The target is a C-type lectin domain-containing protein from Mytilus: MKPVFLTLFLVMTVDSVHSTCPFGWIRYDSSCYLFHRSPATWIDSSNYCRSRGAHLATVQSDSEKDFINGMIQNMPGQYWLDGVDDAAEGIWEWASTGEKISNNLWYPGEPNRSSPLEDCMDTSTYYNGLWNDEECNYDHYSICEKPH

The starting nanobody, numbered sequentially along its chain: EVQLVESGGGVVQPGGSLRLSCAASGFTISKYIMYWYRQAAGIERELIAYIDIDGNTNYVDSVKGRFTISRDNSENTMYLQMNSLRAEDTGLYYCARPFPSGSIPVIDEKYMLHWGQGTLVTVSS

Computed backbone of the complex, before any changes:
């Protein structure tokens, strides 16, 4: 006896407000995510996300980090994130907003690069979704994020 | 959060003048090379001028001698003085902040991560 009772649907959706992600994007919490497995430099990856109305992922909480880690464990590789080392201010910031990064999800020992070039934030299965710093001109996959 | 807000656009006759403003918040404008772009209807945005951290300015040939960039660090605002305006100057004018934020200018638009909303300039007879 399984009422296809979908009736349930209707009603219940009072708190379920019209929120869907575009085809190929995955919803988590209040955002839509695209795991873009076409390697590119950080700047080209950032612009790809922007062309889709999004930005590179800003991974700011343990729960978001765990979601991303769960996804990349099934799709291994290195993935660009939105963090950049801003040489003018001498700090790490989220590139999409220019906000200083205030929380700490760095992989232990990171950031560790000493480079005359700007560094960019990535992650991988090795880092378990935690942040790593890397040269911006390497080709990595990327994760795009936008509000749902 | 970084924001750029352009203002000062309007309708002006050929030969006229306008002064555009780019008000910056969330960062110190004088620490960045700052850029002006414009976009006429139906074409891609084009770089027209920039001012570096030392205050040195550079212009594309089509605006040299007519346009002047300046900034007021106390107001955290960049300006574009446009004189001797021509019909071909009609378009949306944007300011932009690049990444990377180094001392060497970049001219490829892909490096402009932060943009204002644009201010419309119409030069019509």
């Amino acid at each position: 006896m399984k009422p296809v009772f979908l009736t349930l649907f209707l009603v219940m959706t009072v708190d379920s407000v019209h929120s869907t992600c575009p085809f190929g994007w995955i919803r988590y919490d209040s955002s839509c995510y695209l795991f873009h497995r076409s390697p590119a430099t950080w700047i080209d990856s950032s612009n790809y996300c922007r062309s889709r109305g999004a930005h590179l992922a800003t991974v700011q909480s343990d729960s978001e980090k765990d979601f991303i880690n769960g996804m990349i464990q099934n799709m291994p590789g290195q993935y660009w994130l939105d963090g950049v080392d801003d040489a003018a201010e001498g700090i790490w910031e989220w590139a999409s907003t220019g906000e200083k990064i205030s929380n700490n999800l760095w992989y232990p020992g990171e950031p560790n690069r000493s480079s005359p070039l700007e560094d960019c934030m990535d992650t991988s299965t090795y880092y378990n979704g935690l942040w790593n710093d890397e040269e911006c001109n390497y080709d990595h996959y990327s994760i795009c994020e936008k509000p749902h | 959060e970084v924001q750029l807000v352009e203002s000062g656009g309007g309708v002006v006759q050929p030969g006229g003048s306008l002064r555009l403003s780019c008000a910056a918040s969330g960062f110190t404008i004088s620490k960045y090379i700052m850029y002006w772009y414009r976009q006429a209807a139906g074409i891609e945005r084009e770089l027209i001028a920039y001012i570096d951290i030392d205050g040195n300015t550079n212009y594309v040939d089509s605006v040299k001698g007519r346009f002047t960039i300046s900034r007021d660090n106390s107001e955290n605002t960049m300006y574009l003085q446009m004189n001797s305006l021509r019909a071909e100057d009609t378009g949306l004018y944007y300011c932009a902040r690049p990444f990377p934020s180094g001392s060497i200018p970049v001219i490829d638009e892909k490096y402009m991560l932060h943009w204002g909303q644009g201010t419309l300039v119409t030069v019509s007879s």

All structures and effects on binding here are a prediction model's presumably reasonable guesses, and none has been measured.

The first design carries I107R in CDR3, where the isoleucine has no steady contact with the target. It outperforms the starting nanobody in silico and becomes the parent, the design on which further mutations are made. R107 finds no steady partner either, but binder Y32 now packs against target D86 and E89, while binder E1 leaves target T97. Added positive charge may suit this acidic site, though no direct contact explains the gain.

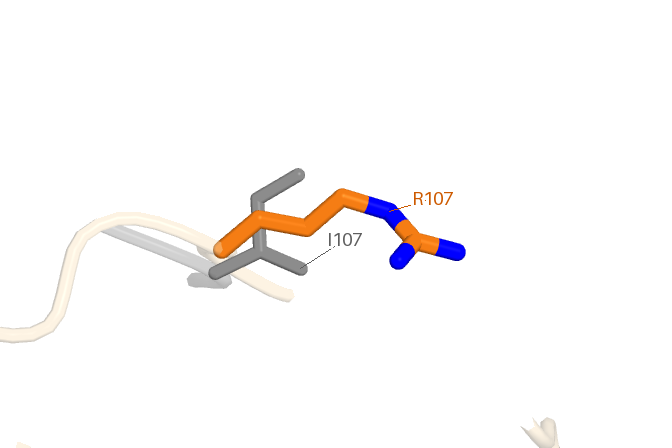
I107R, with the old side chain gray and the new one orange; target residues, blue in the close-ups, are too distant to be drawn here. Throughout, dashed lines are the polar contacts of just the one model drawn; a bond that most other predictions lack is treated as absent in the text.

K31R changes a CDR1 lysine that lies against target A88 and forms a salt bridge with E89. The design performs on a par with the parent and is not kept. Arginine retains both contacts and adds a hydrogen bond to the A88 backbone, so either positive side chain seems to serve here.

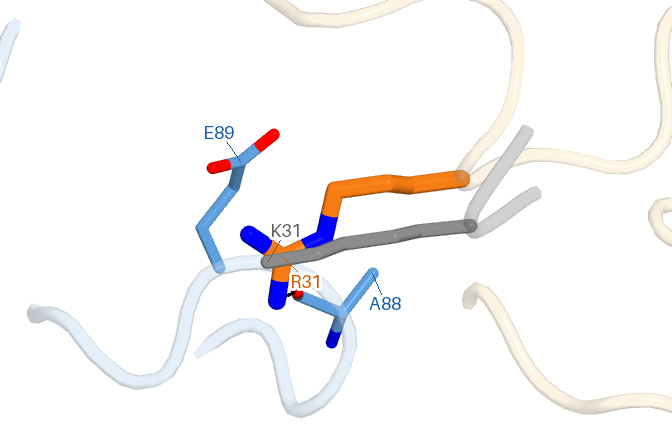
K31R beside target A88 and E89.

P100F+V106Y+L113G alters CDR3, where P100 packs against target E118 and V106 has no steady contact. L113 rests on target W42 and I43 and hydrogen-bonds through its backbone to R50. In silico this design outperforms the parent by a wide margin, and all three mutations are carried forward.

The pose shifts, and F100 spreads over target W42, I43, V84, E118, C120 and C136, much of which binder F99 covered in the starting design. Y106 hydrogen-bonds to target E118, and G113 keeps the backbone bond to R50. Binder F99 gains target I43, while binder Y32 loses its packing. Burying an aromatic ring on this largely hydrophobic patch is a plausible reason for the gain, but the design does not separate the three mutations.

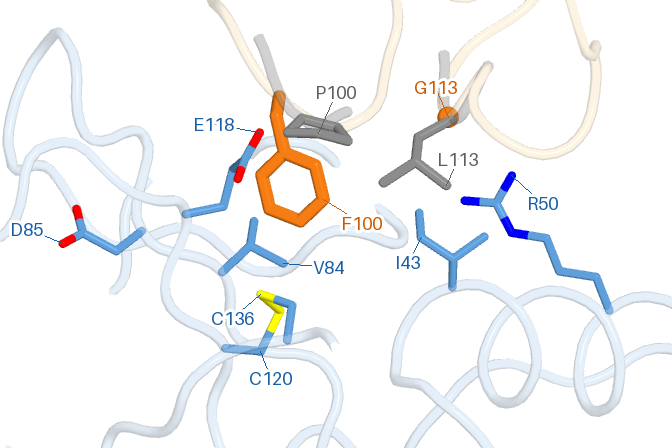
P100F+L113G with target I43, R50, V84, E118, C120 and C136.

F100I puts a branched aliphatic side chain in place of the ring on that patch. The design underperforms the parent badly. I100 reaches only target V84 and E118, giving up W42, I43 and both cysteines. Hydrophobicity alone appears insufficient without the reach and flat face of phenylalanine.

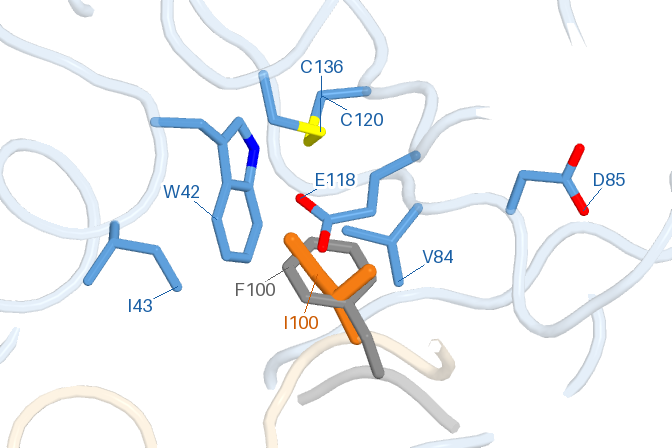
F100I among target W42, I43, V84, E118, C120 and C136.

In K110Y+M112D, the lysine being replaced packs against target I43, forms a salt bridge with D44 and bonds through its backbone to N47; the methionine only grazes target R50. The pair greatly underperforms in silico. No reliable pose emerges, so new contacts cannot be read. Removing a positive charge and adding a negative one may be costly against an acidic surface.

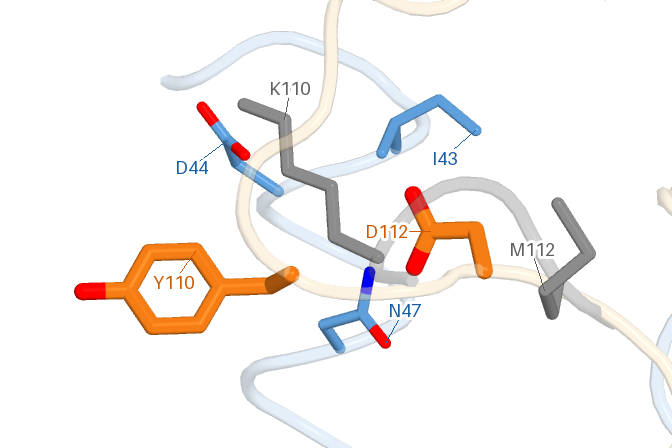
K110Y+M112D laid onto the parent's pose, near target I43, D44 and N47.

F100P+K110P places prolines at the ring covering the target's W42 patch and at the lysine paired with target D44. This design also underperforms by a large margin, and its placement on the target is uncertain. Losing the ring's packing and the salt bridge together is the likely cause, although proline could also distort the loop.

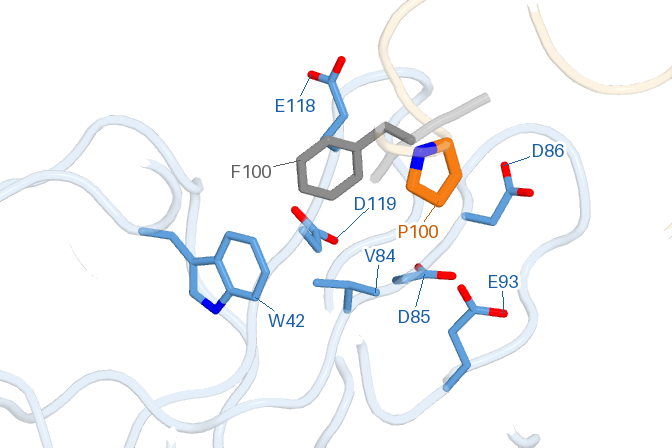
F100P laid onto the parent's pose, with target W42, V84, D86, E93 and E118.

K31R+Y32R changes neighbors in CDR1: K31 packs and pairs with target E89, while Y32 only brushes target D86 and E93. The design outperforms the parent in silico and takes its place. R31 keeps the salt bridge to E89, and R32 forms a new one to E93. Binder S101 gains packing on target D86, and binder M112 a backbone bond to target R50. Since K31R alone made no difference in an earlier parent, the new charge pair at position 32 is the likelier source of the gain.

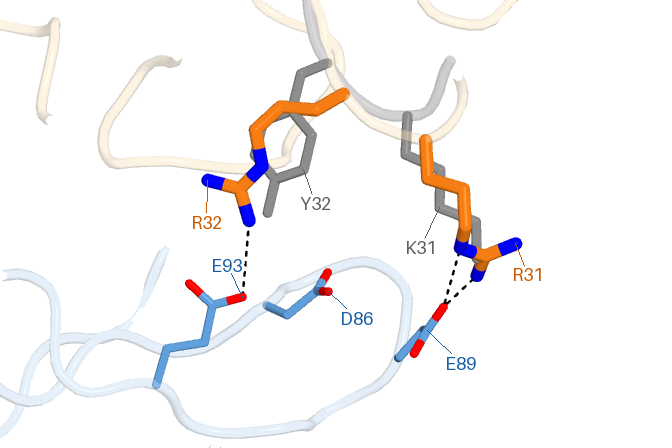
K31R+Y32R facing target D86, E89 and E93.

Y111R replaces a CDR3 tyrosine that leans on target I43. The result underperforms the parent. R111 forms a salt bridge with target E118, but I43 loses its contact with this position and with binder F100 and K110. The new charge pair apparently does not repay the lost hydrophobic packing.

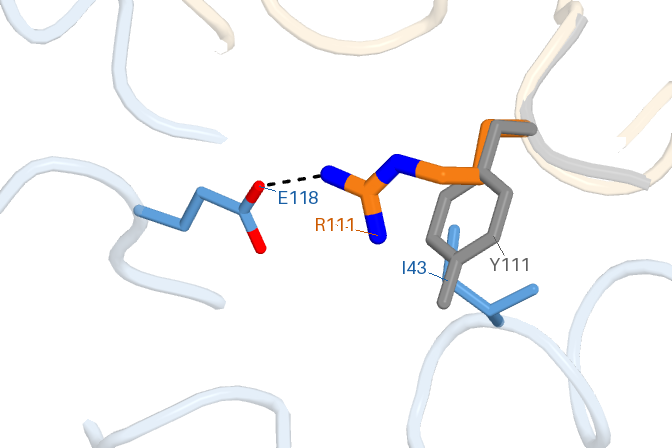
Y111R with target I43 and E118.

I104H changes a CDR3 residue in marginal contact with target E118. Predicted binding is about unchanged, and the parent stays. Histidine makes no steady contact, which suggests that this side chain contributes little to the interface.

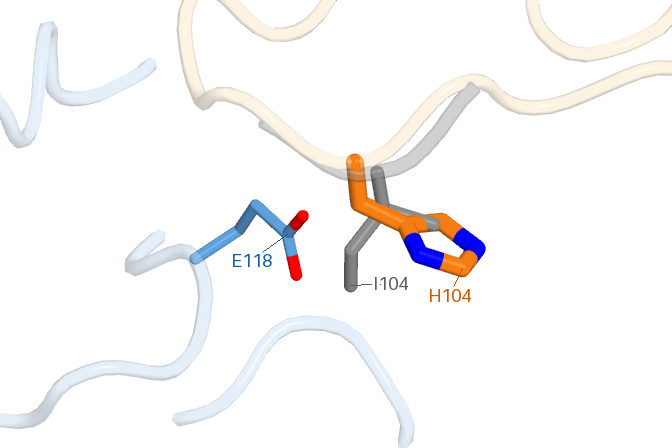
I104H near target E118.

R31K+Y106T exchanges the arginine paired with target E89 and a tyrosine that by now only skims target E118. In silico, the design underperforms. K31 scarcely reaches E89, T106 has no steady partner, and binder S101 no longer packs on target D86. Lysine and arginine were interchangeable at 31 earlier, which points toward position 106, but either mutation could contribute in this parent.

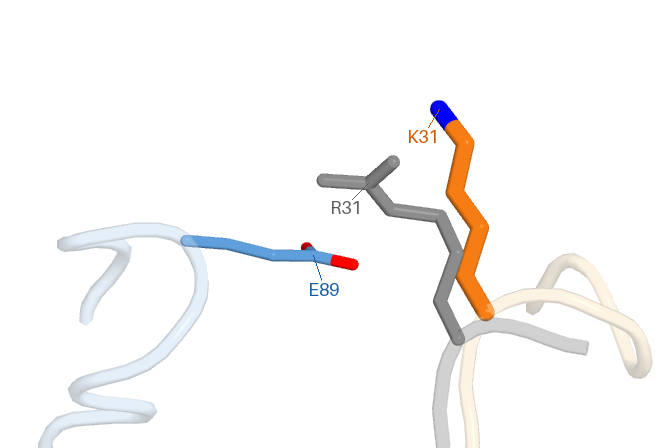
R31K beside target E89.

R32Y+I33A restores tyrosine in place of the arginine paired with target E93 and trims an isoleucine that has no steady target contact. It underperforms the parent. Y32 makes only glancing contact with target D86 and E93, A33 makes no steady contact, and the binder S101 and M112 contacts that arrived with R32 disappear. The missing salt bridge is the simplest explanation, though an effect of I33A cannot be excluded.

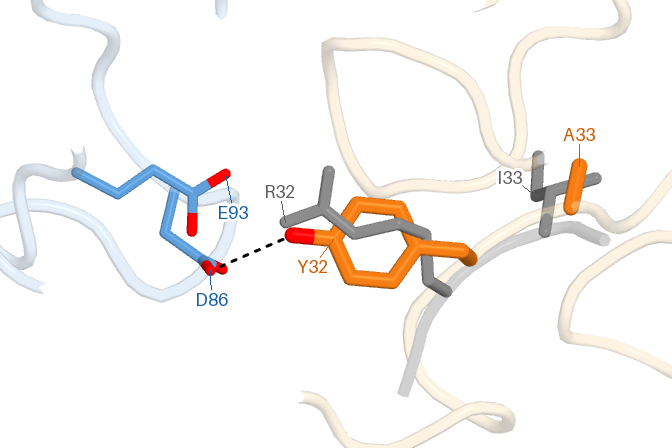
R32Y+I33A with target D86 and E93.

Y111F removes the hydroxyl from the ring that rests on target I43. The design comes out level with the parent and is not adopted. Phenylalanine packs on I43 just as tyrosine does. Taken with Y111R, this suggests that the ring matters and the hydroxyl is dispensable.

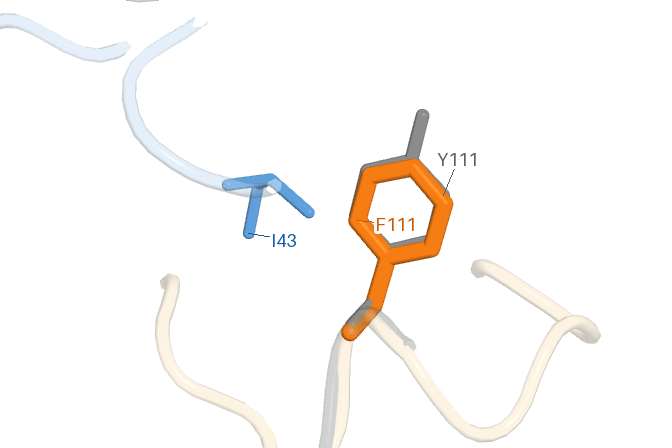
Y111F against target I43.

R31K+F100V+I104S changes the partner of target E89, the ring on target W42, I43, E118, C120 and C136, and the isoleucine at the edge of E118. The combination underperforms severely in silico and yields no trustworthy pose. Single mutations at 31 and 104 were neutral while F100I was very costly, so the small valine at 100 is the main suspect.

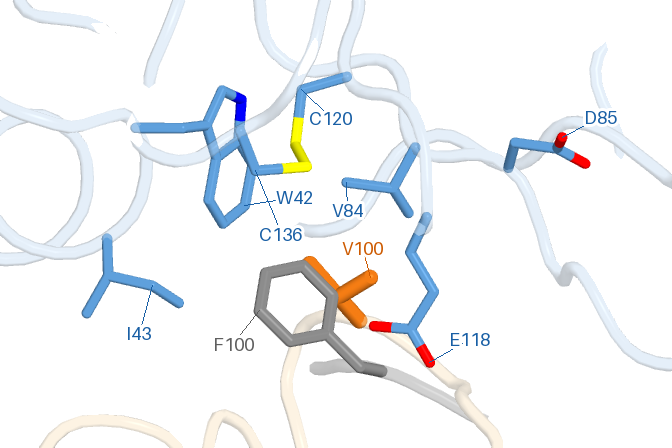
F100V among target W42, I43, V84, E118, C120 and C136.

Y106P puts proline in place of the tyrosine that lightly touches target E118. This design underperforms the parent. P106 has no steady contact, and binder S101 loses its packing on target D86, even as binder R32 gains a salt bridge to that residue. The design containing Y106T lost the same packing, so tyrosine may help shape CDR3; its own faint contact hardly explains the result.

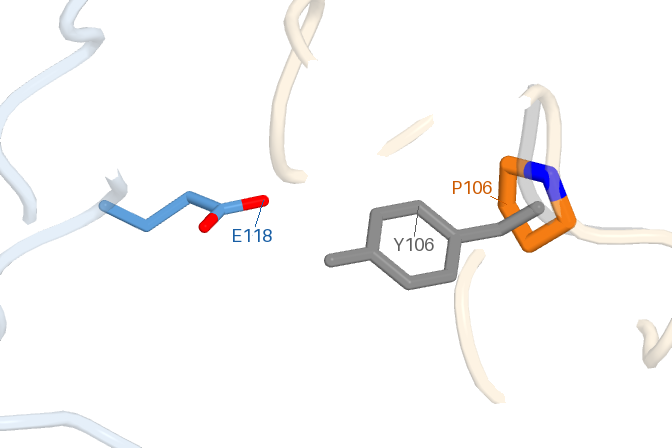
Y106P near target E118.

R32V, on its own, replaces the arginine that pairs with target E93. In silico it underperforms by a wide margin. Valine makes no steady contact, and the binder also loses the packing of S101 on target D86 and the hydrogen bonds from M112 to target R50 and from H114 to target S96. The long, positive side chain appears both to supply a salt bridge and to help seat CDR3.

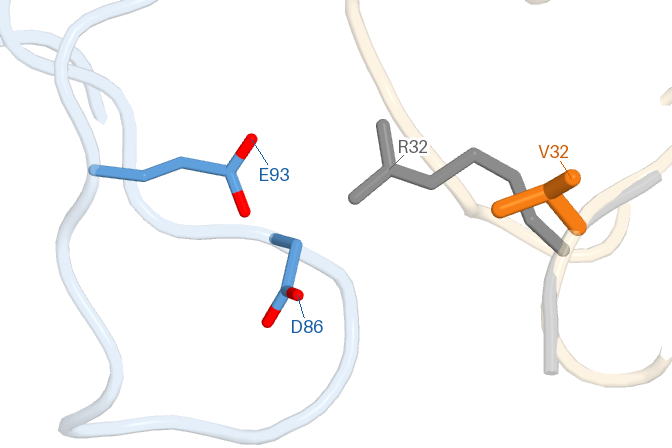
R32V with target D86 and E93.

K110P changes only the lysine that contacts target I43, D44 and N47. The design underperforms the parent. Proline preserves the backbone bond to N47 but loses the I43 packing and the D44 salt bridge, which probably accounts for the decline. The cost is smaller than that of F100P+K110P in the previous parent, consistent with a large role for F100.

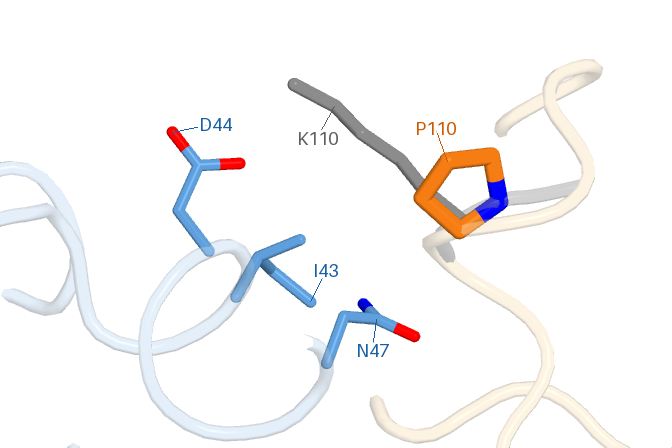
K110P beside target I43, D44 and N47.

F100G removes the side chain that covers target W42, I43, E118, C120 and C136. The design drastically underperforms in silico and cannot be placed on the target with confidence. Glycine offers the patch nothing to pack against and may also loosen the loop, in line with the large losses in every other design that replaces F100.

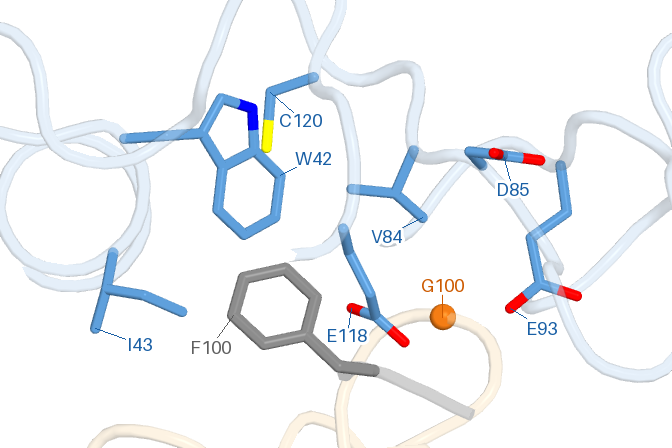
F100G among target W42, I43, V84, E93, E118 and C120.

The best design overall is the parent established by K31R+Y32R. It carries K31R+Y32R+P100F+V106Y+I107R+L113G, far outperforms the starting nanobody in silico, and has a confidently predicted interface.

Its sequence is: EVQLVESGGGVVQPGGSLRLSCAASGFTISRRIMYWYRQAAGIERELIAYIDIDGNTNYVDSVKGRFTISRDNSENTMYLQMNSLRAEDTGLYYCARPFFSGSIPYRDEKYMGHWGQGTLVTVSS

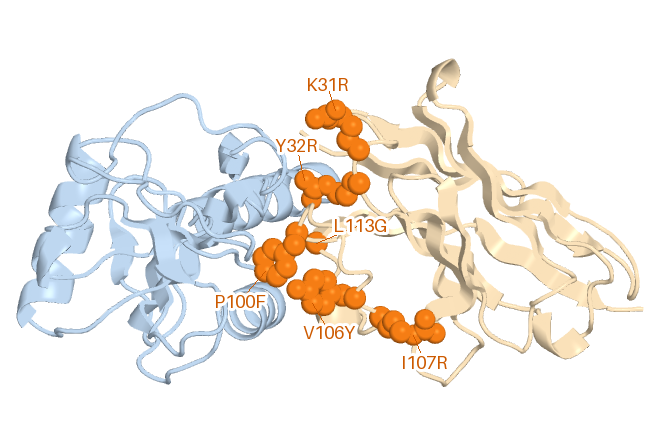
The final complex, with the target pale blue, the binder pale orange and the side chains that differ from the start as orange spheres.

The predictions favor a binder that covers the target's hydrophobic patch with aromatic rings and meets the nearby acidic residues with positive side chains. Binder F100 is central, lying on target W42, I43, E118, C120 and C136. Position 111 appears to need a ring against target I43, and either tyrosine or phenylalanine serves. The favored charges are arginine at 32 for target E93, lysine at 110 for target D44, and a basic residue at 31 for target E89. Y106 and R107 are also favored, probably for indirect reasons, while position 104 tolerates histidine.

Other modelled contacts come from positions that were never mutated. Binder F99 packs on target W42, I43, R50 and A95, binder R97 pairs with target E93, and the binder's S101, H114 and N-terminus hydrogen-bond to target loops.

The predictions disfavor smaller, nonaromatic residues at 100, uncharged replacements at 32 or 110, proline at 106, and trading the packing on target I43 for an extra salt bridge.